Nanobody design against a limpet gamma-glutamylcyclotransferase

The starting design is a 112-residue nanobody (VHH) that meets its target, a gamma-glutamylcyclotransferase from Patellogastropoda, mainly through CDR2 and the neighbouring framework. All structures here, and all judgements of whether binding rises, falls or holds, come from computation rather than measurement. Residues are numbered sequentially along each chain, not by an antibody scheme.

Target: MGMFLYFSFGSNLLKERIRISNPSAVYQGIGQLKGYRFRYGLPKGMKDPLETRWRGSAATIEKDVSQSVWGTLWTLNDTDRPNLDRQEYTYTPIVVNVVDEKGKNCSCLTYQIKELEEGLALPSPQYKDVVLRGARQSKLPEEYIMFLESLPDNGFEGRVEVYEKVLKLLENNTP

Starting design: EVQLVESGGGLVQAGGSLRLSCVASGIPDDEGPMAWYRQPPGNERDWVATILIGYYNLADSVKGRFTVSRDNAKNTLYLQMNSLEPEDTATYYCWDGENKIWGQGTLVTVSS

The two are predicted to dock like this:
Amino acid sequence: MGMFLYFSFGSNLLKERIRISNPSAVYQGIGQLKGYRFRYGLPKGMKDPLETRWRGSAATIEKDVSQSVWGTLWTLNDTDRPNLDRQEYTYTPIVVNVVDEKGKNCSCLTYQIKELEEGLALPSPQYKDVVLRGARQSKLPEEYIMFLESLPDNGFEGRVEVYEKVLKLLENNTP
Amino acid sequence: EVQLVESGGGLVQAGGSLRLSCVASGIPDDEGPMAWYRQPPGNERDWVATILIGYYNLADSVKGRFTVSRDNAKNTLYLQMNSLEPEDTATYYCWDGENKIWGQGTLVTVSS
């Protein structure tokens, strides 16, 4: 019967995306993770980003005392944790302190790629679009959204099956 | 007209430092993201760094060695390059994300 708080900064920023694998997730607002920076990356050992589900790198965070990561807060049941861990199998679960919209410190689960593959790893435009749609949907700070938008992508023009699934869900939710 | 002019390139020995500048002119209200890219000889243009008000990212290959910064009063983007390696040899380009324009580049050559 326990619940936990989850902080998302990647594709799970978008409600339609997180609910594919976590249909009971309950939105709690936005939060700021201080002392970290956002980046795209690949887990060590994954040498070809075009072989991934998203055809590119994915979001992660690194410690950096000068920056912040903005994201969304979600409540999940403890029984959902194994599904989330399986979805994020290339990530390491960590507990971080996130400041919510009211200035309250929240202890949150999040996921980090601890060991990154060296070299330039760019996200696909499709992955980046989902991140940006999620950021806009929850109204993350405008400067942060502009910054995320400015980061490069790999220009992949082919089919990304998970992205098509997200787009269908977005169409079904359009008024 | 809108222009980006890079400067500060040159020949430097491995382990040395250079500071690149990119001066933006003809751009009103230049508050958008700016970036550095580089093109090694015979290769494609690679992303190096992006900066926008309190947020920045650096490519892994330069993390810990390069610093990106911006002086909005001078409309100038900087790239401080320390501990240079021969693999850093490239033409370095400035990019303005708001206007989607490129500078003409400044050549950096790092000798062993």

The binder's T50, L52 and Y55 lie along a target helix that presents E143, Y144, M146 and F147, and P33 in CDR1 meets S150 further along it. The binder's Y56 reaches a target loop bearing D64 and Q67, while its N57 hydrogen-bonds to a target strand at F38. In the framework, W47 rests against target L120 and P152, and D60 forms a salt bridge with target R39. The binder's K63 pairs with target E62, though it also sits near the like charges of R37 and R39.

1. Y56->I. The binder's Y56, in CDR2, hydrogen-bonds to target D64, lies against Q67 and bonds to Q67 through its backbone. The substitution is predicted to impair binding severely, and the variant has no reliable modelled placement on the target. Isoleucine is shorter, branches close to the backbone and has no hydroxyl, so it likely cannot engage this polar loop as tyrosine does.

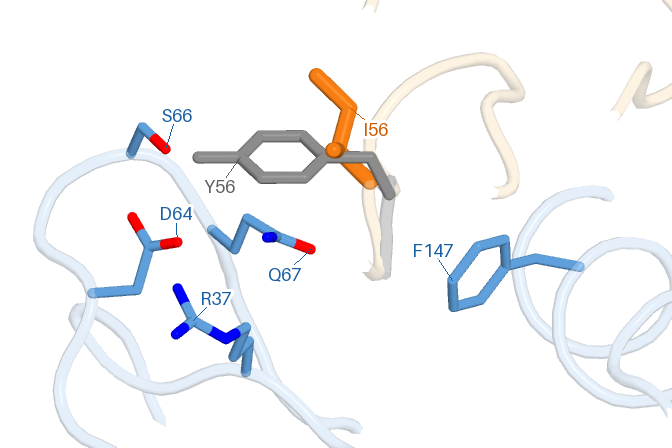
Y56->I laid onto the earlier design's pose, with the old side chain in gray, the new one in orange and target R37, D64, S66, Q67 and F147 in blue. In every panel, a dashed line is a polar contact in that particular model; a bond that most other predictions lack is treated as absent in the text.

2. P33->S. The binder's P33, in CDR1, rests against S150 on the target helix. In this variant the predicted hold on the target is far weaker, and no dependable pose emerges. Serine gives up both the nonpolar ring and the backbone restraint of proline, either of which may matter here.

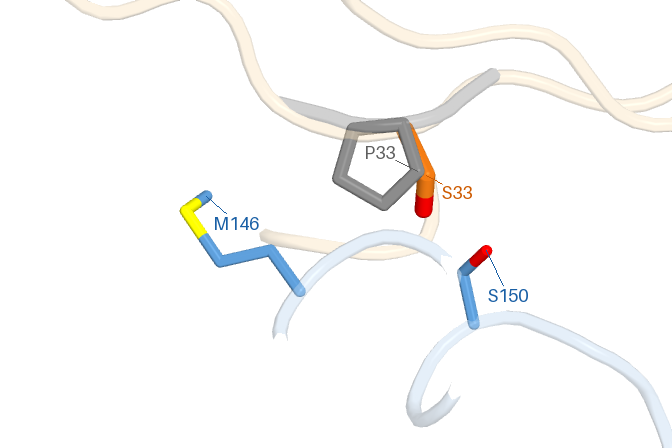
P33->S laid onto the earlier design's pose, beside target M146 and S150.

3. P33->T. The same proline, in contact with target S150, becomes threonine. Against the best design so far, still the starting one, predicted binding is far weaker, again without a settled pose. The extra methyl group does not rescue the position, which suggests that proline's shape or rigidity counts for more than a little added bulk.

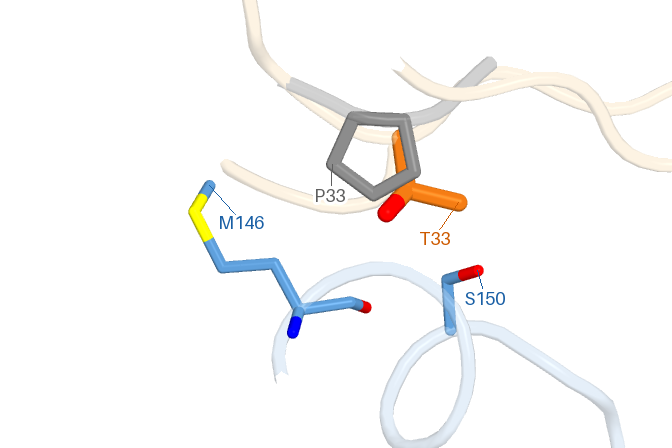
P33->T laid onto the earlier design's pose, near target M146 and S150.

4. G54->Y. The binder's G54, in CDR2, only grazes target S66 and Q67. Per the model, the substitution probably impairs recognition of the target greatly, and the variant cannot be placed with confidence. The slight contacts of glycine do not explain this, but a large ring may crowd the interface or distort the CDR2 turn.

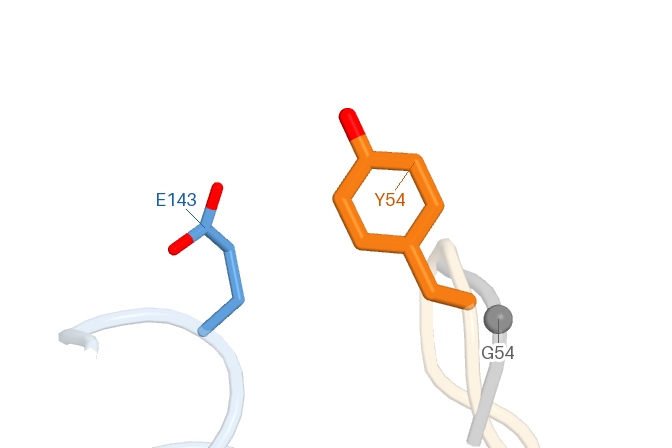
G54->Y laid onto the earlier design's pose, with target E143.

5. Y56->R. Arginine replaces the binder tyrosine that bonds to target D64 and Q67. The substitution is predicted to be strongly affinity-reducing, and it leaves the pose uncertain. Arginine could in principle pair with D64, but target R37 is also close, and a flexible cation may be a poor replacement for a flat, neutral ring.

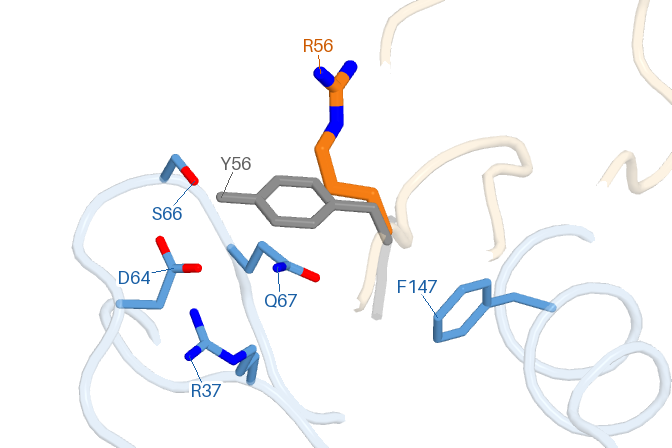
Y56->R laid onto the earlier design's pose, among target R37, D64, S66, Q67 and F147.

6. Y55->M. The binder's Y55, in CDR2, hydrogen-bonds to target W70 and lies against E143, Y144 and F147. The substitution is predicted to improve binding, and the variant becomes the best design so far. M55 loses the bond to W70 but keeps all three helix contacts. Elsewhere, the binder's I53 now meets E143, and its Y56 gains both a hydrogen bond and side-chain packing with target R37. A slimmer, flexible nonpolar chain plausibly fits the aromatic patch while letting the rest of CDR2 settle closer.

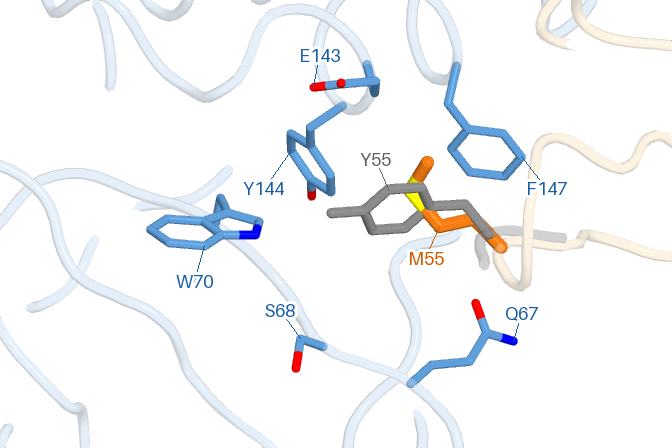
Y55->M with target Q67, S68, W70, E143, Y144 and F147.

7. G97->H. The binder's G97, in CDR3, has no consistent contact with the target. In this variant the modelled hold on the target is far stronger, so H97 is carried forward with M55. The histidine lies against target S150, bringing CDR3 onto the helix that CDR1 and CDR2 already touch. Its polar ring suits such a surface and probably fills empty space, although one new contact may not account for so large a gain.

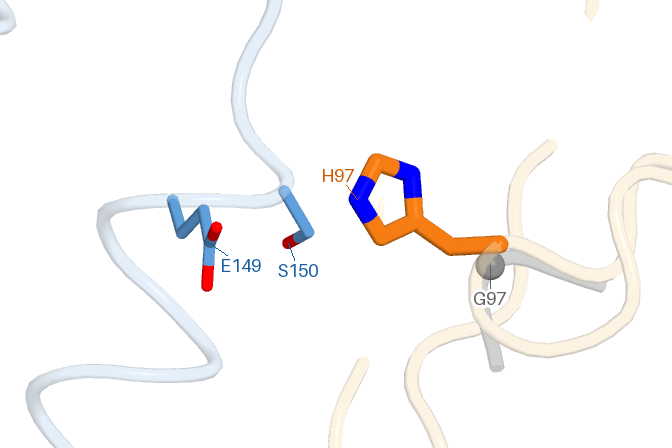
G97->H beside target E149 and S150.

8. Y56->L. In the best design so far, the binder's Y56 hydrogen-bonds to target R37 and D64 and lies against R37 and Q67. Compared with that design, the variant is predicted to bind far more weakly. L56 has only a backbone hydrogen bond to Q67. The binder also loses the contacts of W47 with target L120 and of N57 with target R39, which suggests that the tyrosine helps seat the wider interface.

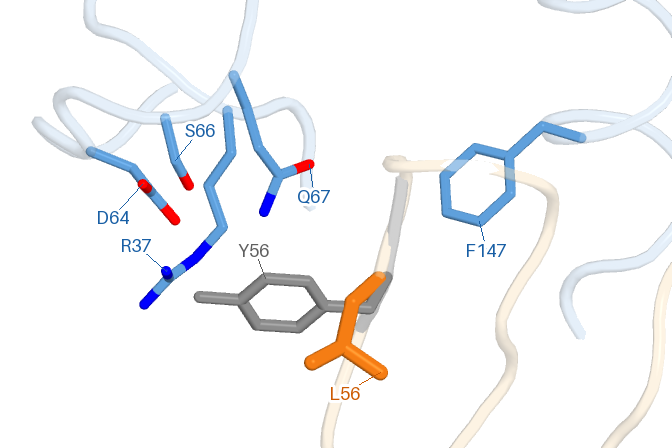
Y56->L among target R37, D64, S66, Q67 and F147.

9. I53->G. The binder's I53, in CDR2, rests against target E143. Per the model, the substitution probably enhances recognition of the target, and G53 joins M55 and H97 in the best design so far. Glycine only brushes E143, so added contact does not explain the gain. Removing a nonpolar group from beside a carboxylate may help, as may extra backbone freedom in the turn.

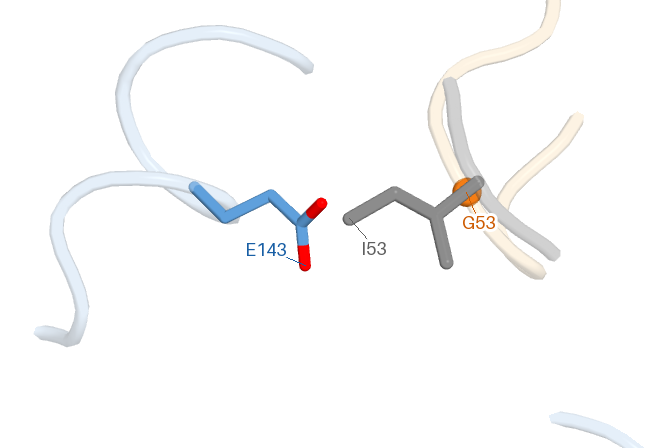
I53->G next to target E143.

10. M55->R. The binder's M55 lies against target E143, Y144 and F147. The substitution is predicted to be sharply affinity-reducing, and the model finds no trustworthy pose. Although E143 offers an opposite charge, the two aromatic residues probably make this a costly place to bury arginine.

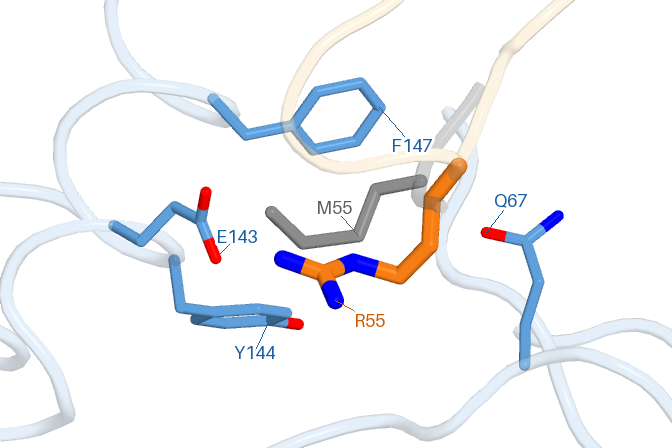
M55->R laid onto the earlier design's pose, with target Q67, E143, Y144 and F147.

11. N57->R. The binder's N57, in CDR2, hydrogen-bonds to the backbone of target F38 and touches R39, F147 and L151. The substitution is expected to impair binding severely. R57 still touches R39 and gains a salt bridge with target E62, but it loses the other contacts and brings positive charge close to R37 and R39. The binder's Y56 also loses its hydrogen bond to R37, and its D60 loses a contact with target G119. The salt bridge apparently cannot offset the repulsion and the loss of a compact, well-fitted amide.

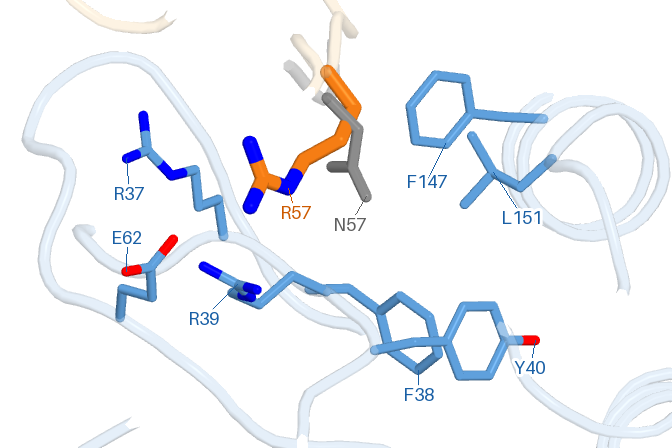
N57->R among target R37, F38, R39, Y40, E62, F147 and L151.

12. G54->D. The binder's G54 now just skims target Q67. In this variant the predicted hold on the target is about the same, and the best design so far keeps its glycine. D54 makes a backbone hydrogen bond to Q67 while the binder's Y56 loses its own, so one bond seems to be traded for another. The position appears to tolerate a small acid, though the tyrosine that fared badly here was tried in an earlier background.

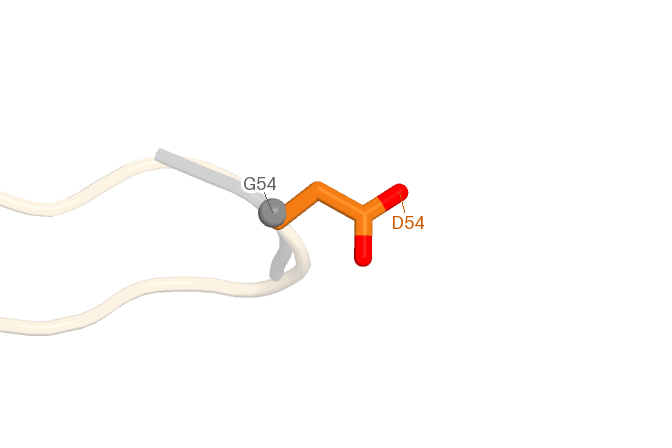
G54->D, with no target residue close enough to be drawn.

13. Y56->R. This substitution returns, now alongside G53, M55 and H97, and replaces a tyrosine that engages target R37, D64 and Q67. Against the best design so far, predicted binding is weaker. This time the variant has a defined pose, in which R56 hydrogen-bonds to target S66 and keeps the backbone bond to Q67, but engages neither D64 nor R37. The drop is milder than in variant 5, perhaps because the rest of the interface now gives more support.

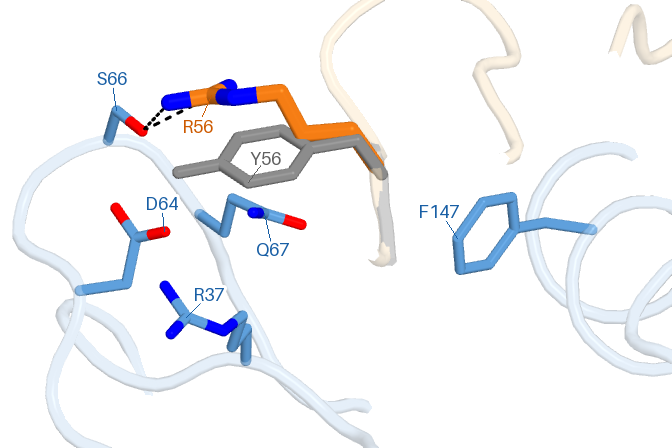
Y56->R among target R37, D64, S66, Q67 and F147.

14. Y56->V. Valine replaces the same binder tyrosine, which spans target R37, D64 and Q67. Per the model, this probably impairs recognition of the target. V56 retains only the backbone bond to Q67, as leucine did. The loss is smaller than with leucine or isoleucine, but the backgrounds differ, so the three cannot be ranked directly. Every replacement tried here lacks the hydroxyl-bearing ring, which is the likely common cause.

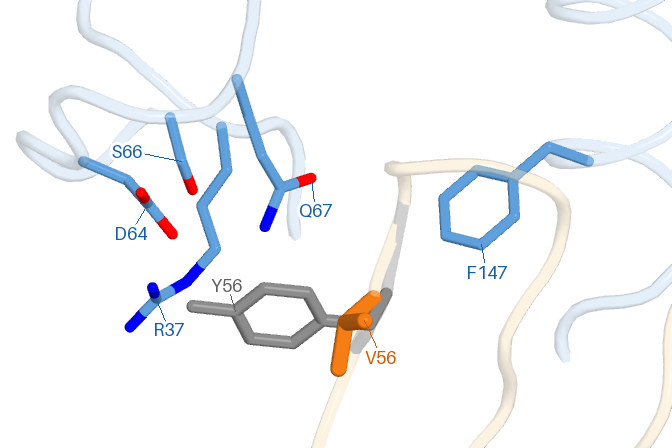
Y56->V with target R37, D64, S66, Q67 and F147.

15. P33->R. The binder's P33 now touches target M146 as well as S150. The substitution is predicted to be strongly affinity-reducing, with no reliable placement of the binder. A long, charged side chain thus fares as badly as the two small polar ones, consistent with a need for proline's compact, rigid ring.

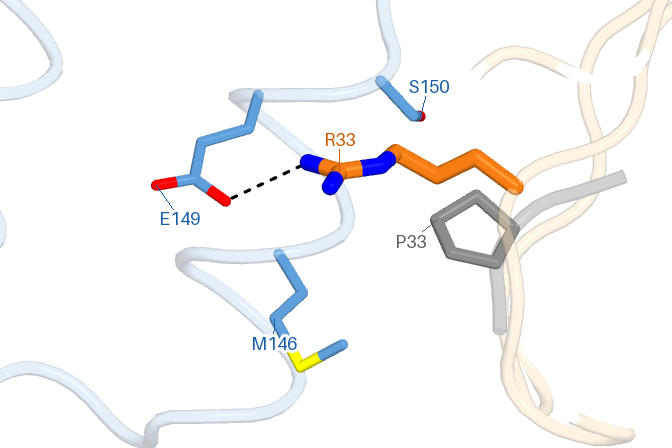
P33->R laid onto the earlier design's pose, near target M146, E149 and S150.

16. M55->T. Threonine replaces the binder methionine that covers target E143, Y144 and F147. The substitution is predicted to impair binding greatly, and the pose becomes uncertain. Threonine is likely too short and polar for the patch. Read with the tyrosine and arginine results, this points to a site that favors reach, flexibility and no charge.

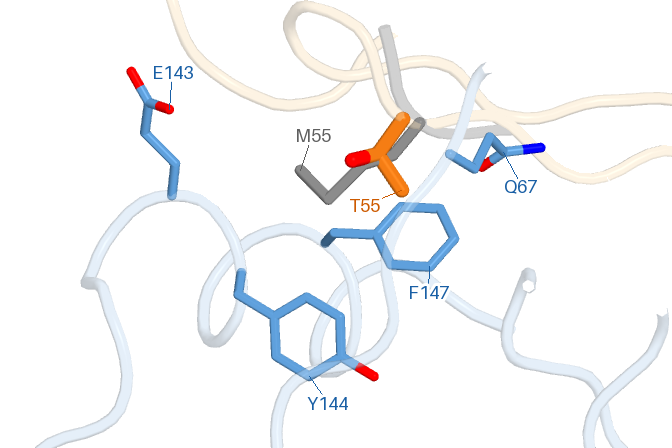
M55->T laid onto the earlier design's pose, with target Q67, E143, Y144 and F147.

The best design overall is variant 9, which carries Y55->M, G97->H and I53->G. It is predicted to bind far better than the starting design, and its interface is modelled with confidence.

Final design: EVQLVESGGGLVQAGGSLRLSCVASGIPDDEGPMAWYRQPPGNERDWVATILGGMYNLADSVKGRFTVSRDNAKNTLYLQMNSLEPEDTATYYCWDHENKIWGQGTLVTVSS

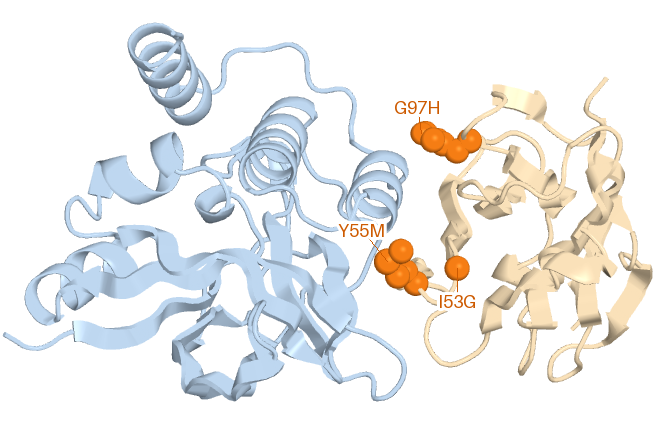
The final complex, with the target in pale blue, the binder in pale orange and the side chains that differ from the start as orange spheres.

For this target, the predictions favor a binder that covers the E143 to S150 helix and also holds the neighbouring strand and loop. On the helix, they favor a long, flexible nonpolar side chain at binder position 55, with methionine the best tried, along with proline at 33 and histidine at 97 against target S150. On the polar side, they favor tyrosine at 56 to bridge target R37 and D64, and asparagine at 57 to bond to the F38 backbone. Between the two regions, glycine is preferred to isoleucine at 53, and either glycine or aspartate serves at 54. The binder's W47, T50, L52, D60 and K63 supply further packing and salt bridges, but were never varied, so their preferences are unknown.

The predictions argue against replacing P33 or Y56, against a bulky ring at 54 and against a short polar residue at 55. They also disfavor arginine at 33, 55, 56 and 57, even where a target acid lies nearby.